# A minibinder against an Actinomycetota nucleotidyltransferase family protein

The surface covered by this binder was a patch of strands and loops near the C-terminal end of the target, a nucleotidyltransferase family protein from Actinomycetota. Aromatic and aliphatic side chains lay there among charged ones, and the 63-residue minibinder met them with its third and fourth helices and the connecting loop.

Target sequence: MRFDPYQILRILAKHEVDHIVVGGIGGVLHGSPMPTDDLDIVPALQKTNLDHLANALNEINARLQLADEPEGIKIDFSGKDLQRWIVDFRFLNLSTDFGRLDILHKPAGTSGYQDLAAQAEHLNLEDLEVRVAALEDIIRSKQAVGRERDLEQLPTLRLLLERKKTGIRPGQEVFFPWELSEIKGTVVEIRGAGPAAQAMVRVKVPGGGDEVLPLAVRHLRPVTR

Starting binder: SEERIKYYVNLAKGFNLEEYMEFFKNHSKKEILDTMEYMAADPKYDDLSLEFVGSYIKYLAQQ

Co-folded model of the target and the binder:
């Protein structure tokens, strides 16, 4: 199956669907290296928005996934049907021309759209601005679900959150401990995640030129004003 | 190779400054950076990694 979340998100934007990306793609947009093969969203539940969502779902040929139907069931979505499906069944599992799409009412550990919206961020996917749940909220939800596969992701997501809070990113000036003091450098690239994360740092060598060195992110301190 | 990198890591555990300078003089930049990267990937090498990187910066400053 061809999974193209960019196309799904582009069509959601085309139809002016108010939604928040969560789950695995939410993690990837925050920098997670973990692979994922479906898109999870939480829509605003106002009737006008659900009408917009219905139009988007029909454009991507959304089909309701059922246990005994490998192709899914094509239905003609309407805003009233979506309200009933999303609210009453808690989530809606769909297959589309661009891959899997799950629509959730209230992800575990949250009270739904308004809860997620409070800290949601605007991040870019190519030329598309996407509204994404905060890393804190993705972590909160995975911890509340409590399945082994979700809990196994938490260490990586927590390290990403810590790195984001420290500001260690490409272009960031950093200090590295050297000679009972510090030497300054600029991050060129981040490699890997978790405790093994490394930064390629352009260090200005005293009395010399610049050198790019592979330094452990855990040894770096961001330069603050 | 990973075997050669592990060998270099073990040698570096006993280096004084002169031994660091001799090592950097006699090995390629790629070998030095690969060894550095190997140490950076595991916190058990934190002290060695800091010493190795610091010594390499000193070596470069003297060139």
């Amino acid at each position: 199956m061809r999974f193209d979340p960019y196309q799904i998100l582009r069509i959601l934007a085309k139809h002016e669907v108010d939604h928040i990306v969560v789950g695995g793609i939410g993690g990837v947009l925050h920098g997670s290296p973990m692979p994922t093969d479906d898109l999870d969203i939480v829509p605003a539940l106002q009737k006008t928005n659900l009408d917009h969502l219905a139009n988007a779902l029909n454009e991507i040929n959304a089909r309701l996934q059922l246990a005994d139907e490998p192709e899914g069931i094509k239905i003609d979505f309407s805003g009233k049907d979506l309200q009933r499906w999303i609210v009453d069944f808690r989530f809606l599992n769909l297959s589309t021309d661009f891959g899997r799409l799950d629509i959730l009412h209230k992800p575990a550990g949250t009270s739904g759209y308004q809860d997620l919206a409070a800290q949601a961020e605007h991040l870019n996917l190519e030329d598309l601005e996407v509204r994404v749940a905060a890393l804190e909220d993705i972590i909160r939800s995975k911890q509340a679900v409590g399945r082994e596969r979700d809990l196994e992701q938490l260490p990586t997501l927590r390290l990403l959150l810590e790195r984001k809070k420290t500001g260690i990113r490409p272009g960031q000036e950093v200090f590295f401990p050297w000679e009972l003091s510090e030497i300054k450098g600029t991050v060129v690239e981040i490699r890997g995640a978790g405790p093994a994360a490394q930064a390629m740092v352009r260090v200005k060598v005293p009395g010399g030129g610049d050198e790019v060195l592979p330094l452990a992110v855990r040894h770096l301190r961001p330069v603050t004003r | 190779s990973e075997e050669r990198i592990k060998y270099y890591v073990n040698l570096a555990k006993g280096f004084n400054l002169e031994e660091y300078m001799e090592f950097f003089k006699n090995h390629s930049k790629k070998e030095i950076l690969d060894t550095m990267e190997y140490m950076a990937a595991d916190p058990k090498y934190d002290d060695l990694s800091l010493e190795f990187v610091g010594s390499y910066i000193k070596y470069l400053a003297q060139q």

All structures and effects on binding were computed with a model, and none was measured. Each variant was made from the working design, meaning the best one up to that point, and compared with it. Below, residues with two-digit numbers belong to the binder and those with three-digit numbers to the target.

## Along helices 3 and 4

Predicted binding improved after the swap of methionine 36 to isoleucine. From helix 3, the methionine had lain against target Leu213 and Pro214, whereas isoleucine reached only Pro214. A shorter, less flexible side chain may have cost less to fix in place, although the contacts alone did not explain the gain. Ile36 was carried forward.

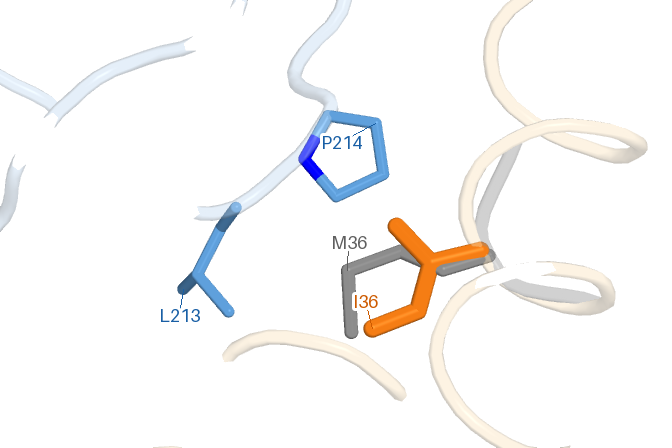
Methionine 36 to isoleucine beside Leu213 and Pro214, with the old side chain gray, the new one orange and target residues blue. Throughout, dashed lines are the polar contacts of just the one model drawn; the description keeps to bonds found in a majority of the models.

Changing lysine 58 to valine was expected to weaken the complex severely. This helix 4 lysine had formed a salt bridge with target Glu179, and with valine the binder could not be placed reliably. Loss of the charge pair was a likely cause, perhaps compounded by valine's low preference for helices. Lys58 stayed.

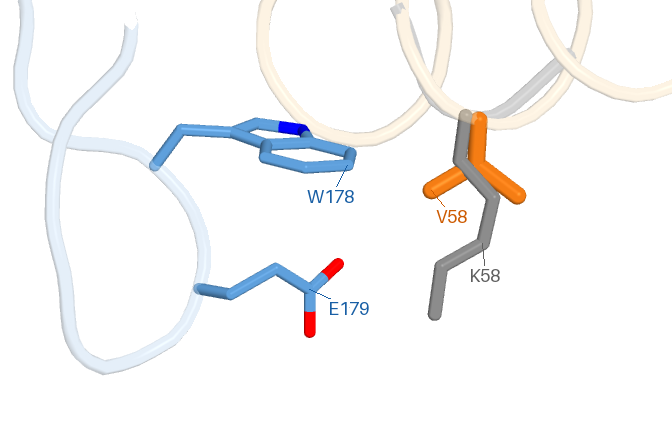
Lysine 58 to valine, laid onto the earlier design's pose, near target Trp178 and Glu179.

The variant combining glutamate 37 to serine with serine 49 to asparagine was predicted to bind more tightly than the working design. Ser37 gave up the glutamate's salt bridge to target Arg191, but kept the contact with Pro214 and the backbone hydrogen bond to Gln198, and added another hydrogen bond to that glutamine. Position 49, on helix 4, only grazed His219 before and after. A short polar side chain may have suited Gln198 better, though neither swap was tested alone. Both were kept.

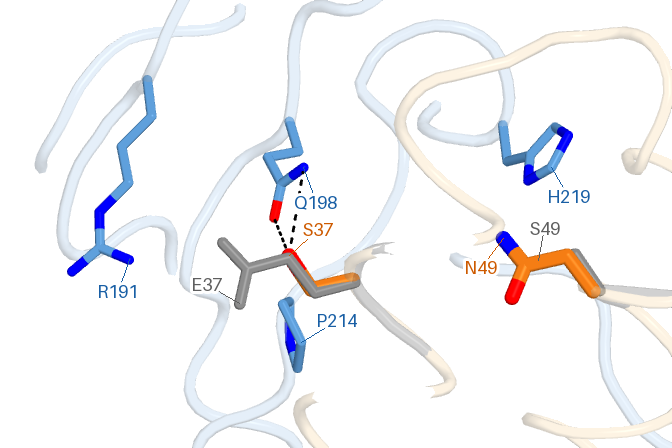
Glutamate 37 to serine and serine 49 to asparagine, with target Arg191, Gln198, Pro214 and His219.

Relative to the working design, leucine 60 to phenylalanine made the modelled interaction weaker. Near the end of helix 4, the ring retained leucine's contacts with target Val205 and Glu211 and also reached Asp210. Binder Tyr56 gained packing and a hydrogen bond with Glu211, and Ile57 now touched Val205. These additions did not explain the decline, although a large ring may have been a poor neighbor for two carboxylates. Leu60 was retained.

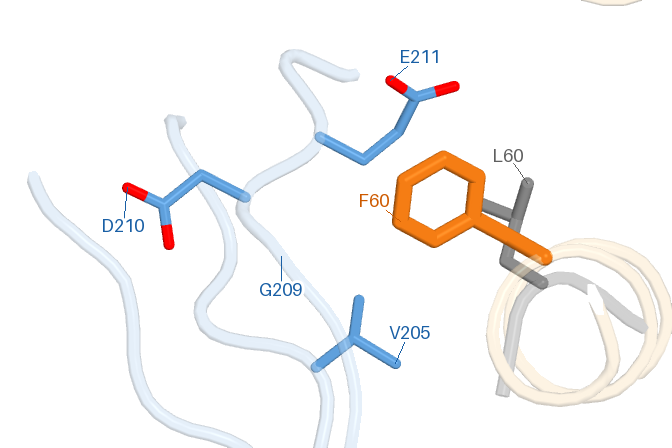
Leucine 60 to phenylalanine, with target Val205, Gly209, Asp210 and Glu211.

## The face opposite Phe176

With leucine 50 to phenylalanine and isoleucine 57 to lysine, predicted association was strongly disfavored. On helix 4, Leu50 had rested on target Phe176 and His219, while Ile57 sat among Phe176, Trp178, Ile183 and Leu213. The variant had no dependable bound arrangement and was dropped. Burying a charge in that nonpolar cluster would plausibly be costly, but either swap could have done the damage.

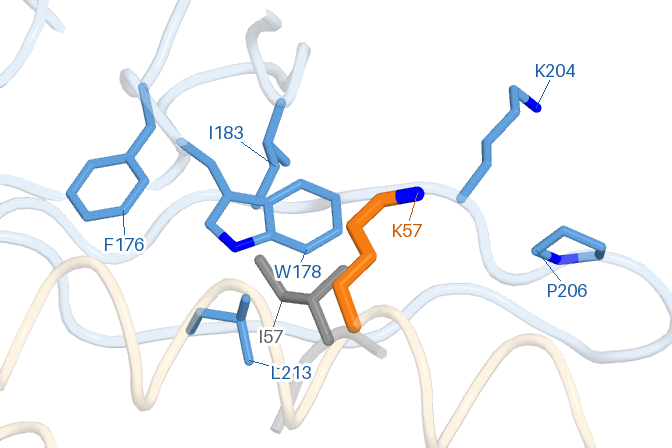
Isoleucine 57 to lysine, with target Phe176, Trp178, Ile183 and Leu213.

Computed binding fell sharply after alanine 41 to phenylalanine together with valine 53 to tyrosine. At the end of helix 3, Phe41 pressed against target Ala196 and Gln198, which alanine had only brushed. Tyr53 kept valine's contacts with Phe176 and Leu215 and added a hydrogen bond to the Pro177 backbone. However, binder Leu50 lost both Phe176 and His219, and Ile57 lost Ile183. The added bulk at one or both sites seemed to have unseated helix 4, and neither swap was kept.

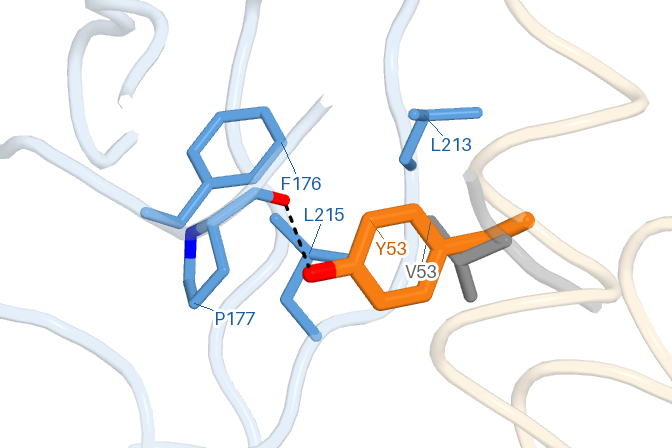
Valine 53 to tyrosine, with target Phe176, Pro177, Leu213 and Leu215.

The single swap of leucine 50 to lysine was expected to destabilize the complex greatly. Leucine had packed against the rings of target Phe176 and His219, whereas the lysine variant gave no trustworthy docking. A flexible, charged chain was presumably a poor substitute for that compact nonpolar surface, and the working design stood.

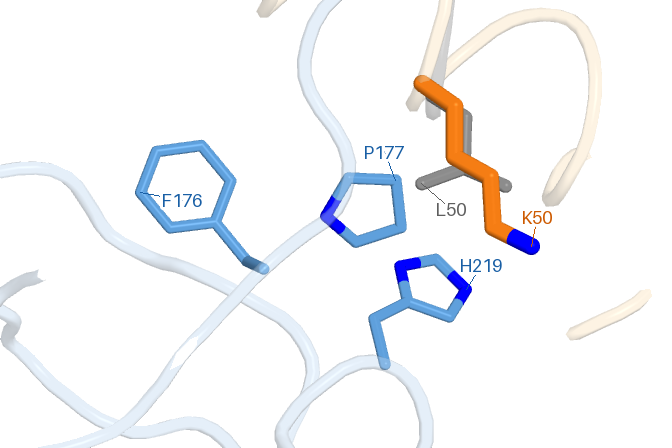
Leucine 50 to lysine, with target Phe176, Pro177 and His219.

## Around Pro214, Ala216 and His219

The variant with isoleucine 36 to tyrosine and alanine 41 to valine was predicted to bind far less tightly. Ile36 had contacted target Pro214, and Ala41 had lain at the edge of Ala196 and Gln198. With both enlarged, the binder's placement became uncertain. Crowding along helix 3 was a reasonable guess, but it could not be assigned to either position, and the pair was discarded.

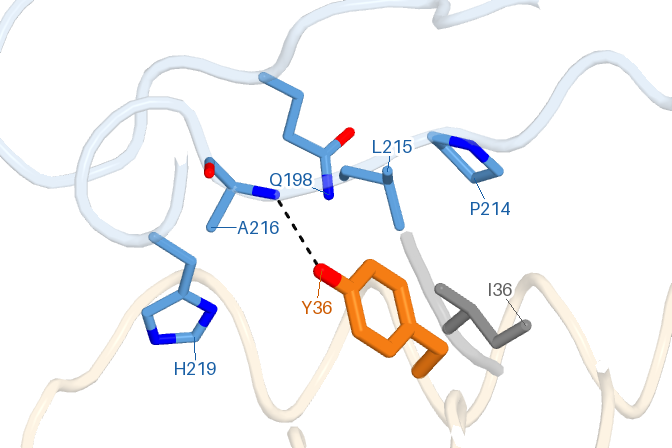
Isoleucine 36 to tyrosine, with target Gln198, Pro214, Leu215 and Ala216.

Isoleucine 36 to valine plus asparagine 49 to glutamate made the computed interaction weaker. Valine still touched target Pro214. Where asparagine had hardly reached His219, Glu49 packed against it and hydrogen-bonded both to it and to the Ala216 backbone. Meanwhile binder Asp46 lost its own hydrogen bond to His219, Leu50 left Phe176, and Ser37 left Pro214. The new bonds may have come at the expense of more useful contacts. Ile36 and Asn49 remained.

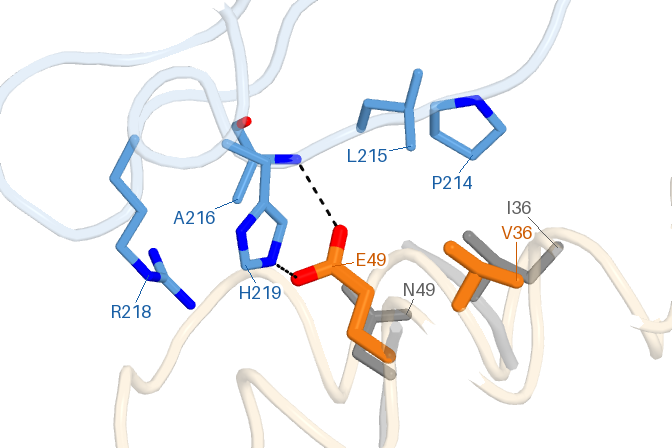
Asparagine 49 to glutamate and isoleucine 36 to valine, with target Pro214, Ala216 and His219.

For the binder carrying alanine 41 to serine and leucine 50 to threonine, modelled association was much less favorable. No convincing complex emerged, and the variant was set aside. Serine altered a position with only marginal contact to target Ala196 and Gln198, so I suspected threonine, which is shorter and more polar than the leucine that had covered Phe176 and His219. The pairing left that unproven.

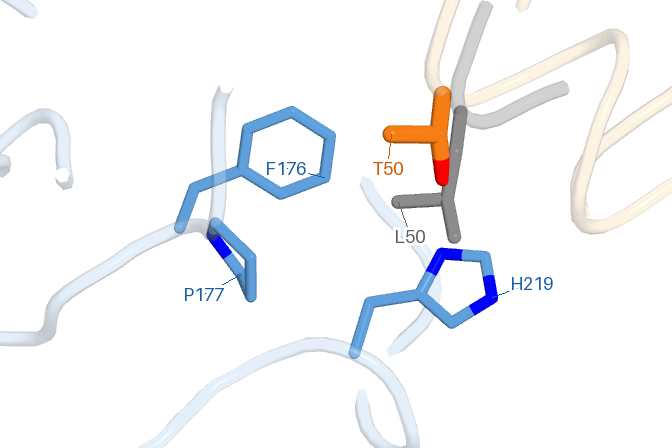
Leucine 50 to threonine, with target Phe176, Pro177 and His219.

Predicted binding was reduced after leucine 33 to glutamate and alanine 40 to valine, both on helix 3. Position 33 still met target Pro214, and Val40 preserved alanine's packing with Gln198 and Ala216 and its backbone hydrogen bond to Arg218. Between them, however, Ser37 lost its backbone hydrogen bond to Gln198 and its contact with Pro214. The extra bulk or the new charge may have shifted the helix. Neither swap was adopted.

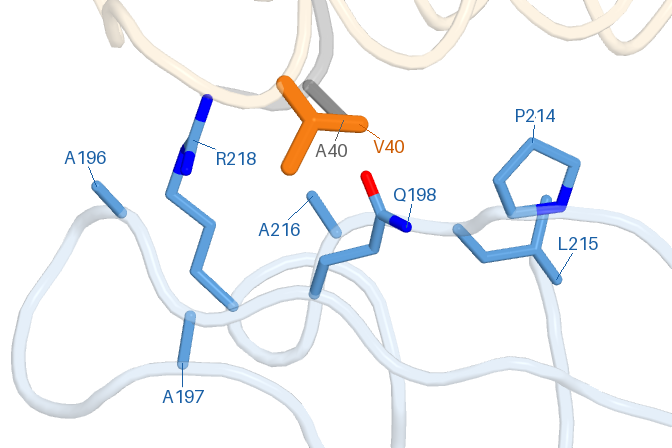
Alanine 40 to valine, with target Gln198, Pro214, Ala216 and Arg218.

## Outside the contact surface

Glutamate 22 to aspartate, made together with serine 55 to alanine, was expected to strengthen the complex. Neither position, on helices 2 and 4 respectively, touched the target consistently before or after, so the contacts offered no explanation. Alanine favors helices more than serine does and might have steadied helix 4, but its effect was not separated from that of Asp22. Both joined the working design.

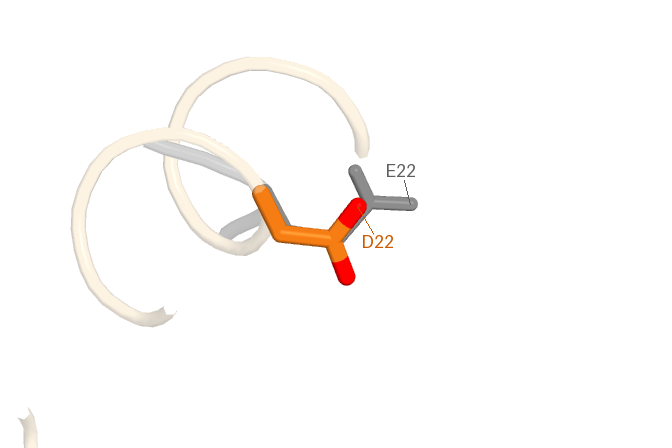
Glutamate 22 to aspartate, with no target residue close enough to be drawn.

## Helix 4 and the target's aromatic rings

On this updated background, the leucine 50 to lysine variant was predicted to bind far more weakly. As before, leucine's packing on target Phe176 and His219 gave way to a complex that could not be modelled with confidence. The two newly adopted swaps evidently did not compensate, and lysine was again rejected.

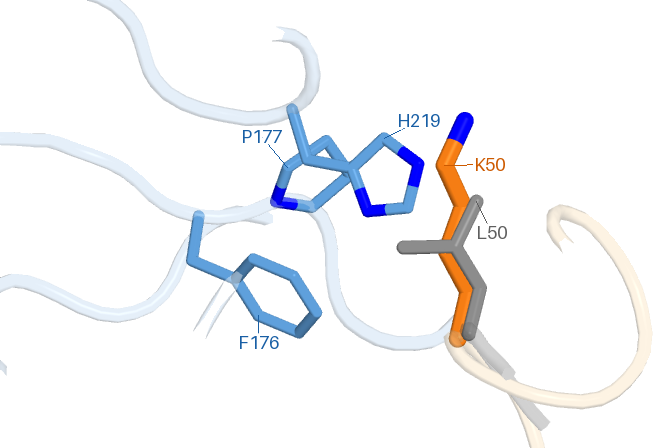
Leucine 50 to lysine beside target Phe176, Pro177 and His219.

Relative to the working design, leucine 50 to phenylalanine on its own made the predicted interaction much weaker. The ring kept target Phe176 and His219 and added Pro177, but Asp42 in the binder's loop lost its backbone hydrogen bond to Arg218. Nonpolar character was apparently not enough, and the larger ring may have displaced the binder enough to disturb the loop. The swap was not kept.

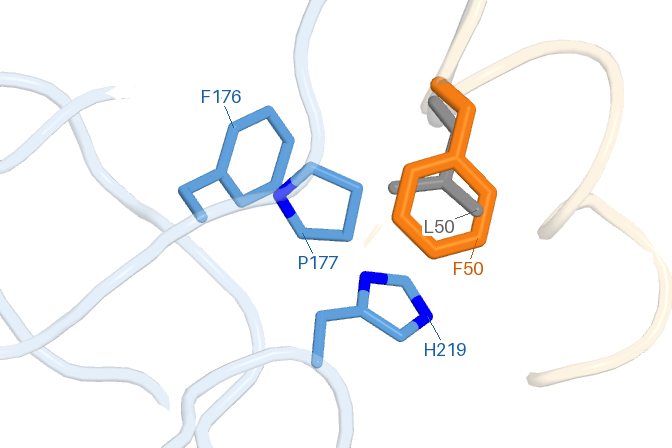
Leucine 50 to phenylalanine, with target Phe176, Pro177 and His219.

With leucine 50 to alanine, computed association was heavily disfavored. The binder found no well-defined position, probably because a methyl group could not span the distance to target Phe176 and His219. Taken with the lysine and phenylalanine results, this suggested a site that depended on leucine's size and shape as well as its lack of polarity. Leucine stayed.

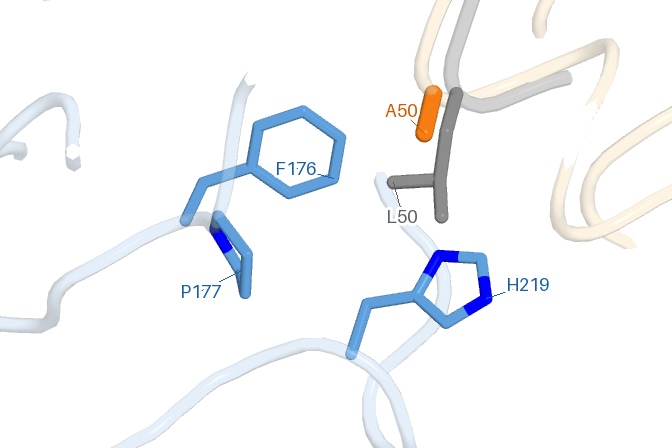
Leucine 50 to alanine, with target Phe176, Pro177 and His219.

Modelled binding dropped steeply after aspartate 46 to glutamate and isoleucine 57 to leucine. Glu46 held the salt bridge to target Arg218 and still lay against His219, but lost the hydrogen bond to that histidine. The backbone bond between binder Asp42 and Arg218 also disappeared. Leu57 touched the same four nonpolar residues as isoleucine had. The visible losses pointed toward the longer acid, though a poorer fit at 57 could not be excluded. Both swaps were dropped.

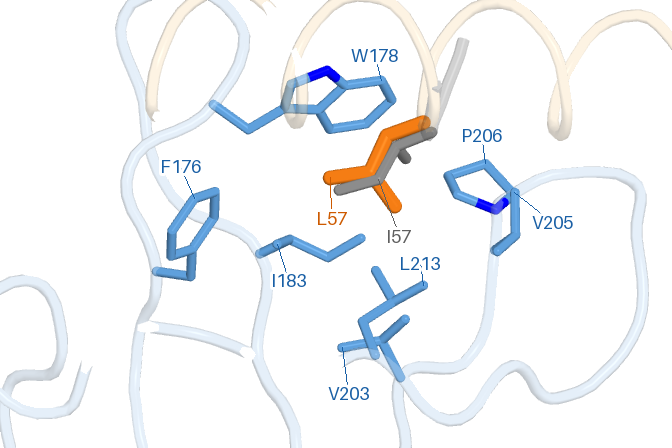
Isoleucine 57 to leucine, with target Phe176, Trp178, Ile183 and Leu213.

Leucine 50 to tyrosine with leucine 60 to methionine was expected to weaken the complex greatly. The first leucine had contacted target Phe176 and His219, the second Val205 and Glu211, and the variant's geometry was too uncertain to show what replaced those contacts. An oversized ring at 50 would fit the phenylalanine result, but methionine's share was unknown. The working design was left unchanged.

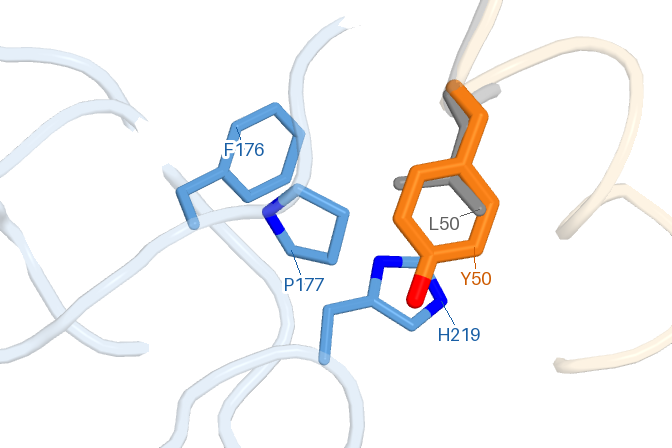
Leucine 50 to tyrosine, with target Phe176, Pro177 and His219.

## The interface as a whole

The best design overall carried five swaps: glutamate 22 to aspartate, methionine 36 to isoleucine, glutamate 37 to serine, serine 49 to asparagine and serine 55 to alanine. Its predicted binding was far better than that of the starting binder, and its interface was modelled with confidence.

Final binder: SEERIKYYVNLAKGFNLEEYMDFFKNHSKKEILDTISYMAADPKYDDLNLEFVGAYIKYLAQQ

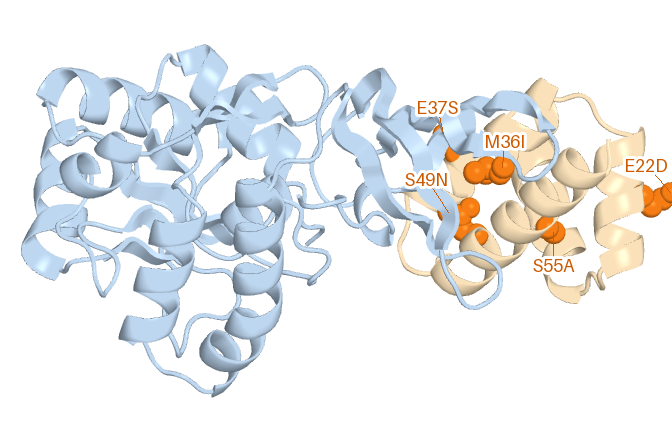
The final complex, with the target pale blue, the binder pale orange and the side chains that differ from the start as orange spheres.

The predictions favored a closely fitted nonpolar face on helix 4. Leu50 against target Phe176 and His219 was the clearest requirement, since smaller, aromatic and charged replacements each fared far worse on their own. The face continued with Val53 on Phe176 and Leu215, Tyr56 on Leu213, Ile57 in the cluster around Trp178, and Leu60, which was preferred to phenylalanine beside Val205.

Around that face, the favored design paired Lys58 with target Glu179 and the short acid Asp46 with Arg218 and His219. It also kept backbone hydrogen bonds from Ala40 and Asp42 to Arg218. Lys29 paired with Glu211 and Gly54 made a backbone hydrogen bond to Trp178, though neither was varied. On helix 3, the predictions favored leucine 33 and isoleucine 36 against Pro214, a small hydrogen-bonding residue at 37 for Gln198, and alanines at 40 and 41, with most of that evidence coming from paired swaps.

They argued against putting charge into the nonpolar face, replacing Lys58 with valine, and adding bulk where the helices already met the target. Variants that gained new contacts while loosening those of Leu50 or the loop beside Arg218 were consistently predicted to bind more weakly.